The target is a DUF2188 domain-containing protein.

Target sequence: MKKKLDDVWTVVYKDHDEEPMAFSYYSKTDAEIAKQTIEKSNGTQLVNEKEEVVGHIHLDWVYLIQGRLIKTD

Starting antibody Fv, numbered sequentially along each chain: VH: QVQLQQSGAELVKPGASVKLSCKASGYTSTSYYMNWVRQRPEQGLEWIGWIYVKYGIAQYNEKFKGKATLTTDTSSSTAYMQLSRLTSEDSAVYFCARHTRRNYDIYWGQGTLVTVSA VL: DIVMTQSPATLSVTPGDRVSLSCRASQSISHSLHWYQQKSHESPRLLIKYRSTRASGIPSRFSGSGSGSDFTLSINSVEPEDVGVYYCQNNYQPHYTFGAGTKLELK

All structures and binding changes described here are computed predictions, not measurements.

## Trial 1: heavy-chain Y52R

Heavy-chain Y52R produced weaker predicted binding. The tyrosine, in CDR-H2, had packed against target M21 and F23, whereas the arginine variant could not be placed reliably. A flexible, charged side chain probably suited this hydrophobic patch less than a ring did.

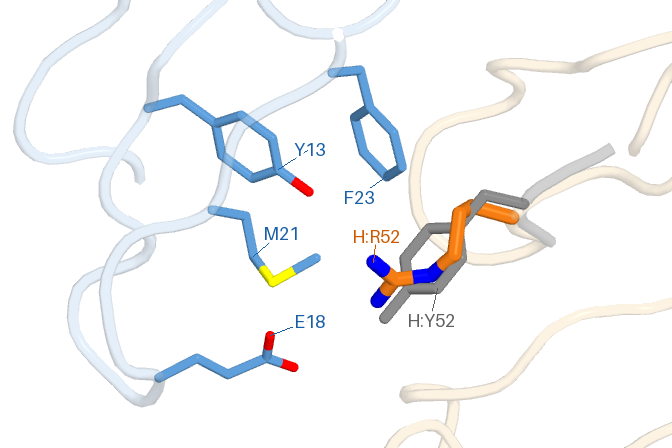
Heavy-chain Y52R near target M21 and F23, with the old side chain gray, the new one orange and target residues blue. Only one of the repeated predictions is pictured each time, with dashes for its possible hydrogen bonds; the text follows the consensus of the predictions, so the two can differ.

## Trial 2: heavy-chain Q59R

For the heavy-chain Q59R variant, predicted binding strength shrank. The CDR-H2 glutamine had hydrogen-bonded to the backbone of target S24 and rested against Y25. The variant's binding position was uncertain, but the longer arginine may have been unable to reproduce that fit.

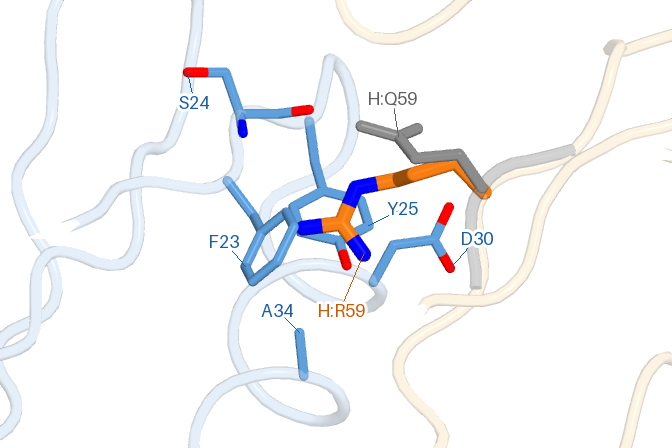
Heavy-chain Q59R, laid onto the parent's pose, near target S24 and Y25.

## Trial 3: heavy-chain R101V

The predicted affinity of heavy-chain R101V came out behind the parent's. This CDR-H3 arginine had lain against target M21, a reminder that charged residues can also pack. No dependable pose emerged with valine, so lost reach or charge is only a possible explanation.

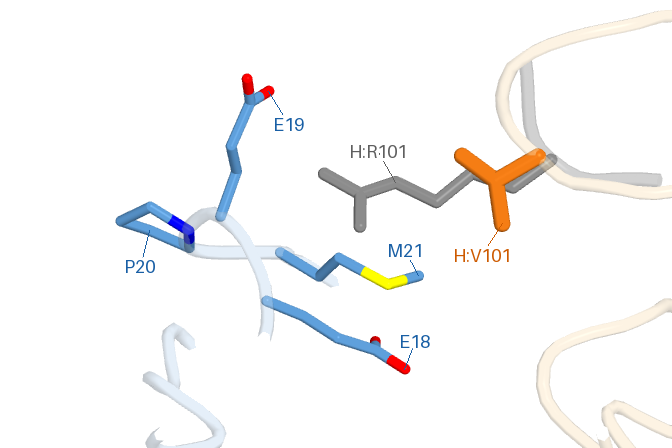
Heavy-chain R101V near target E19 and M21.

## Trial 4: heavy-chain S31A and Y52F

Together, heavy-chain S31A and Y52F left predicted binding about the same. Alanine in CDR-H1 gave up serine's hydrogen bond to target E18, while phenylalanine kept the packing against M21 and F23. Elsewhere, heavy-chain Y27 lost its hold on target E49. Neither removed hydroxyl seemed essential, although opposing effects could have cancelled. The parent stayed.

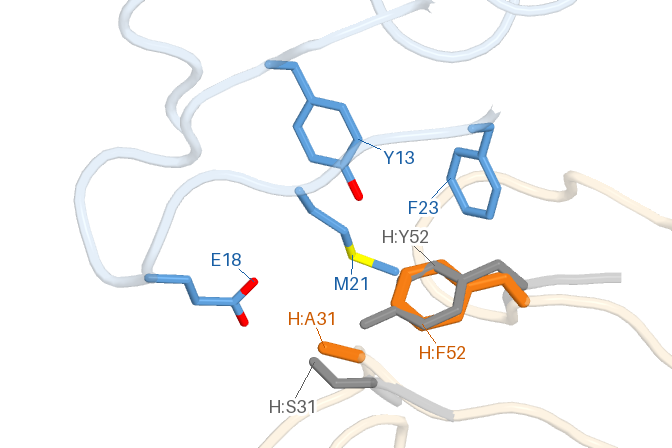
Heavy-chain S31A and Y52F with target E18, M21 and F23.

## Trial 5: heavy-chain Y55T

With heavy-chain Y55T, modelled binding strength fell. The CDR-H2 tyrosine had nestled against target Y13, I38 and I57 and hydrogen-bonded to D15. The variant gave no trustworthy pose. Threonine also has a hydroxyl, but was probably too short to do either job.

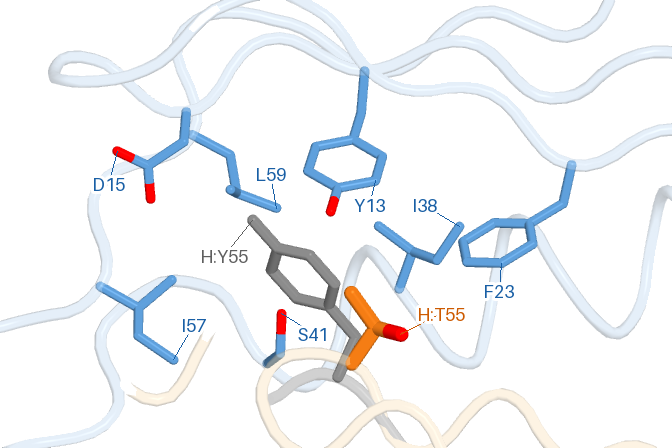
Heavy-chain Y55T near target Y13, D15, I38 and I57.

## Trial 6: light-chain Q27N

Light-chain Q27N came out ahead of the parent in predicted affinity. The CDR-L1 glutamine had only grazed target K71, whereas asparagine packed against it, and light-chain P94 gained contact with target Y25. The shorter amide may have let the light chain settle more snugly. This variant became the parent.

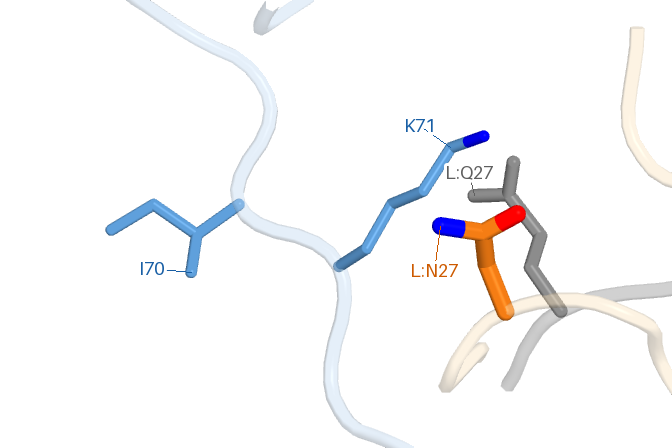
Light-chain Q27N beside target I70 and K71.

## Trial 7: heavy-chain Y52F and A58M

Heavy-chain Y52F and A58M together produced tighter predicted binding. Phenylalanine covered target M21 and F23 as tyrosine had, and methionine kept alanine's backbone hydrogen bond to target Y25. These unchanged contacts did not explain the gain, and neither mutation was tested alone. Both were carried forward.

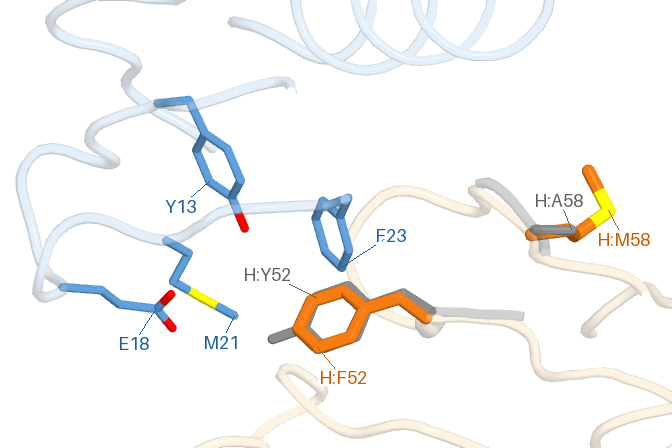
Heavy-chain Y52F and A58M, with target M21 and F23 among the residues drawn.

## Trial 8: heavy-chain F52R

For heavy-chain F52R, the computed strength of binding dropped. Arginine formed a salt bridge with target E18 and still touched F23, but gave up M21. Heavy-chain Y55 also lost target I38, among other shifts. Read alongside trial 1, this suggested that covering the hydrophobic patch was worth more than a new charge pair.

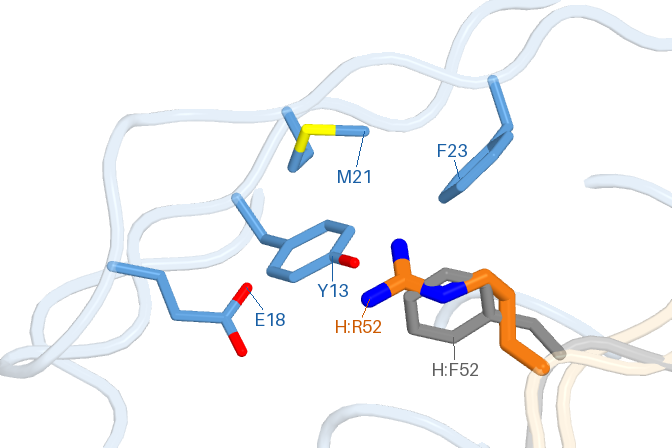
Heavy-chain F52R with target E18, M21 and F23.

## Trial 9: light-chain Y92F

The predicted affinity of light-chain Y92F came out roughly even with that of the parent, which was retained. Both rings packed against target L69 from CDR-L3, so the hydroxyl apparently added little to this nonpolar contact.

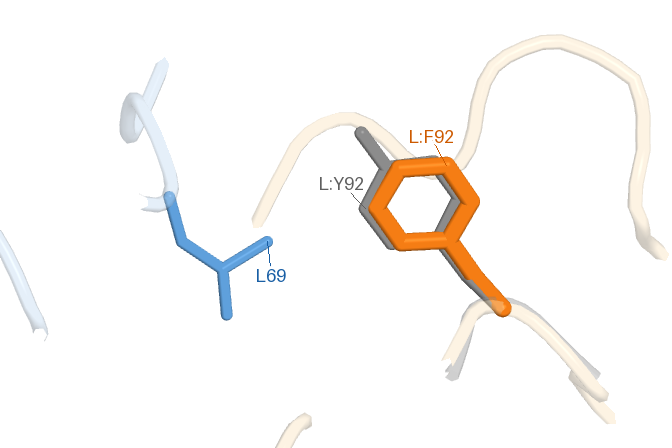
Light-chain Y92F beside target L69.

## Trial 10: heavy-chain I57F

Heavy-chain I57F left modelled binding essentially unaltered, and the parent stayed. The CDR-H2 ring kept isoleucine's contacts with target F23, T37 and I38 and added Y13 and A34. However, heavy-chain Y33 and F52 lost target F23, and heavy-chain Y55 lost target I38. The extra bulk seemed to gain contacts at its neighbours' expense.

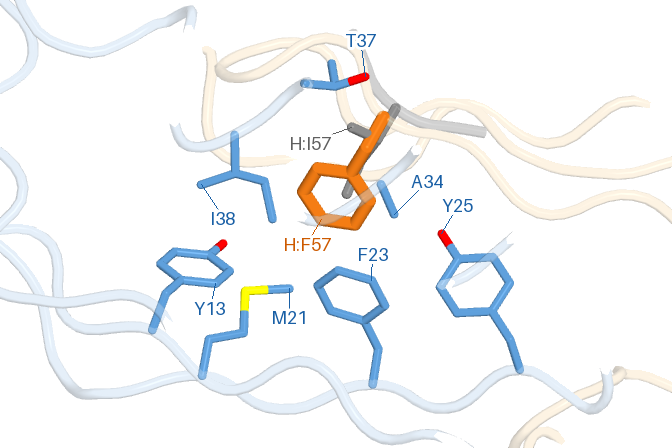
Heavy-chain I57F among target Y13, F23, A34, T37 and I38.

## Trial 11: heavy-chain R102K

For heavy-chain R102K, predicted binding strength held about steady. Lysine preserved the CDR-H3 salt bridge to target E19, suggesting that either long, positive side chain could serve. The parent kept its arginine.

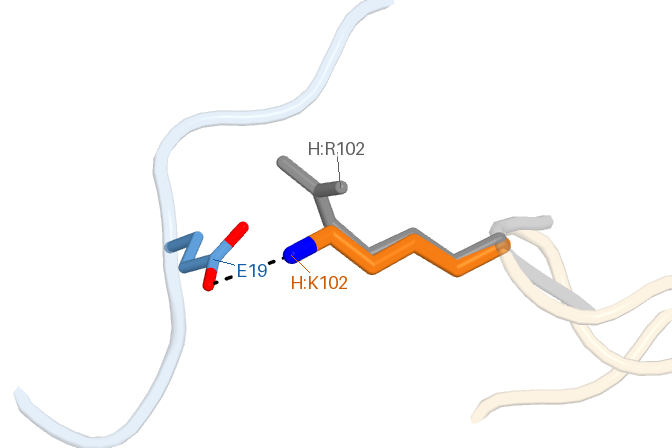
Heavy-chain R102K beside target E19.

## Trial 12: heavy-chain Y55W

Heavy-chain Y55W fell behind the parent in predicted affinity. Tryptophan hydrogen-bonded to target Y13 and extended the packing to F23 and S41, but the bond to D15 disappeared. Neighbouring heavy-chain K54 also lost target L46 and I57. The larger ring apparently could not compensate for what it disrupted.

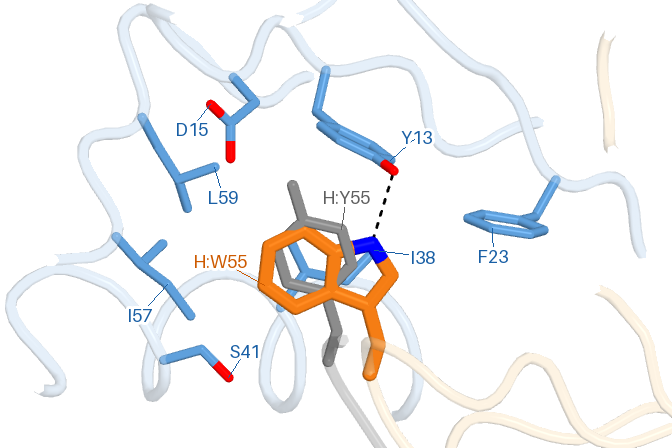
Heavy-chain Y55W among target Y13, D15, F23 and S41.

## Trial 13: heavy-chain Y55W and light-chain S28R

Combining heavy-chain Y55W with light-chain S28R gave weaker predicted binding. In CDR-L1, arginine lay against target T72, which serine had only brushed, and light-chain N27 bonded to that residue's backbone. Tryptophan again lacked the bond to target D15, and heavy-chain K54 again lost its packing. The light-chain gains did not appear to offset the cost seen with tryptophan alone.

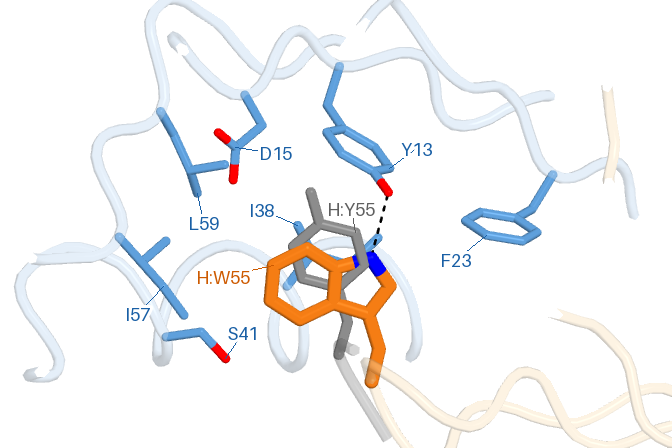
Heavy-chain Y55W in the double mutant, near target Y13, D15, F23 and L59.

## Trial 14: heavy-chain G26F and R101I

With heavy-chain G26F and R101I, expected binding strength declined. The CDR-H1 glycine had lightly touched target E49, while phenylalanine found no lasting contact. Isoleucine still packed against target M21, but lacked arginine's charge, and heavy-chain E62 moved close to the like-charged target D30. Either mutation could have been responsible.

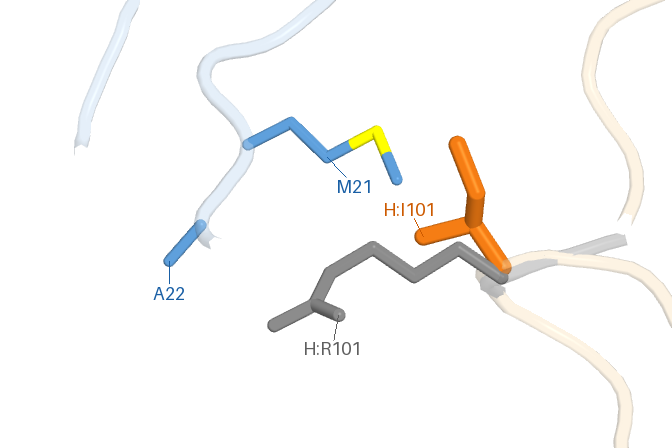
Heavy-chain R101I from the double mutant, beside target M21 and A22.

## Trial 15: heavy-chain S31T and light-chain Y92I

The variant with heavy-chain S31T and light-chain Y92I trailed the parent in predicted affinity. Threonine lost serine's hydrogen bond to target E18, and isoleucine failed to maintain the ring's contact with target L69. The bond between heavy-chain Y55 and target D15 also vanished. These losses plausibly contributed, but their effects could not be separated.

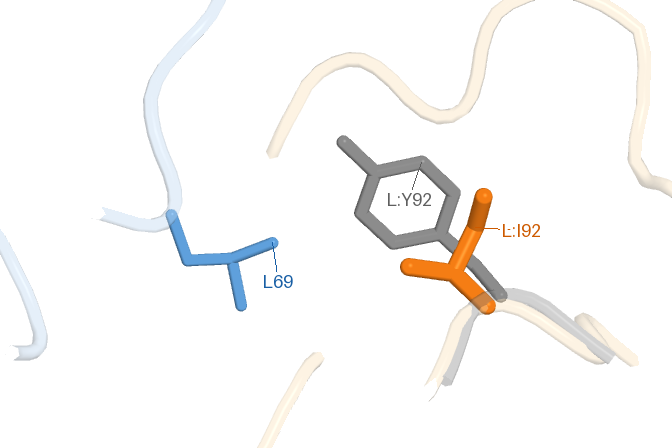
Light-chain Y92I from the double mutant, near target L69.

## Trial 16: heavy-chain I57V

Heavy-chain I57V produced tighter modelled binding and became the parent. Valine kept the packing against target F23, T37 and I38, while heavy-chain Y55 now reached target F23. Although light-chain Q93 lost a bond to the target S24 backbone, removing one carbon may have given the neighbouring ring room to settle.

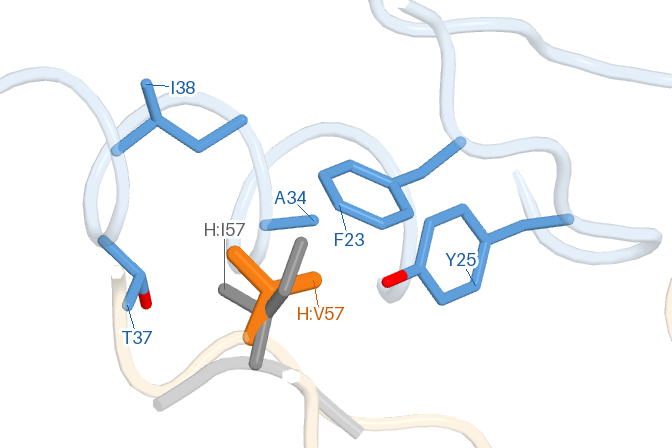
Heavy-chain I57V against target F23, T37 and I38.

## Trial 17: heavy-chain R101K

For heavy-chain R101K, predicted binding strength persisted at about the same level, so the parent stayed. Lysine retained the packing against target M21 and added a hydrogen bond to the A22 backbone. Compared with the valine and isoleucine variants, this hinted that length, positive charge or both mattered here.

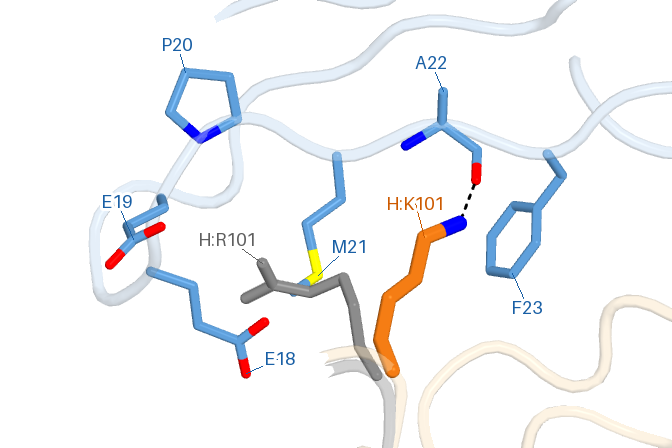
Heavy-chain R101K beside target M21 and A22.

## Trial 18: heavy-chain Y55F

The predicted affinity of heavy-chain Y55F came out below the parent's. Phenylalanine kept tyrosine's packing and added target I38, S41 and L59, but had no hydroxyl to offer D15. As with tryptophan, broader packing did not seem to replace that hydrogen bond.

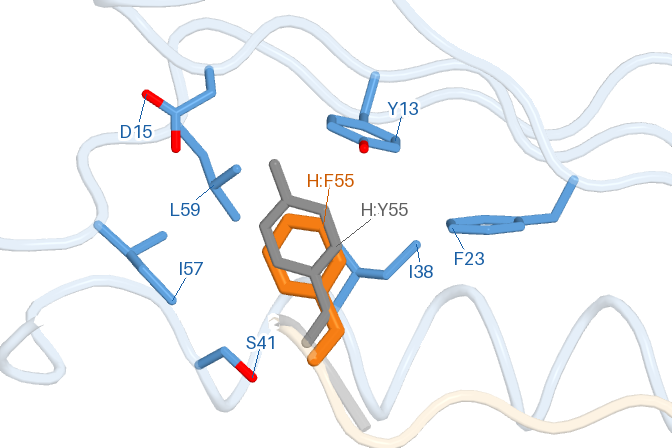
Heavy-chain Y55F among target Y13, D15, I38, S41 and L59.

## The final design and the target's preferences

The best design came from trial 16 and carried light-chain Q27N with heavy-chain Y52F, I57V and A58M. It had a confidently modelled interface and was predicted to bind far better than the starting antibody.

Final sequence: VH: QVQLQQSGAELVKPGASVKLSCKASGYTSTSYYMNWVRQRPEQGLEWIGWIFVKYGVMQYNEKFKGKATLTTDTSSSTAYMQLSRLTSEDSAVYFCARHTRRNYDIYWGQGTLVTVSA VL: DIVMTQSPATLSVTPGDRVSLSCRASNSISHSLHWYQQKSHESPRLLIKYRSTRASGIPSRFSGSGSGSDFTLSINSVEPEDVGVYYCQNNYQPHYTFGAGTKLELK

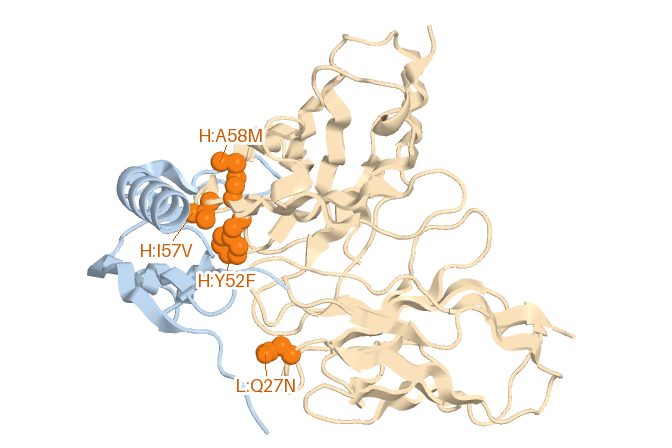
The final complex, with the target pale blue, the binder pale orange and side chains that differ from the start as orange spheres.

The predictions favor a nonpolar core around target M21 and F23, built from heavy-chain Y33, W50, an aromatic ring at 52 and a compact valine at 57. They favor tyrosine at heavy-chain 55, where it both packs and bonds to target D15, and glutamine at heavy-chain 59 against target S24 and Y25.

Around this core, the modelled interface pairs heavy-chain K54 with target D15 and E18, and heavy-chain K65 with target D30. Arginine or lysine suits heavy-chain 101, against target M21, and 102, opposite target E19. In the light chain, asparagine is preferred to glutamine at 27, either tyrosine or phenylalanine serves at 92, and P94 and H95 rest on target Y26.

The predictions argue against arginine at heavy-chain 52 or 59, short hydrophobic residues at heavy-chain 101, and any replacement of heavy-chain Y55 that gives up the bond to target D15, even when it adds packing.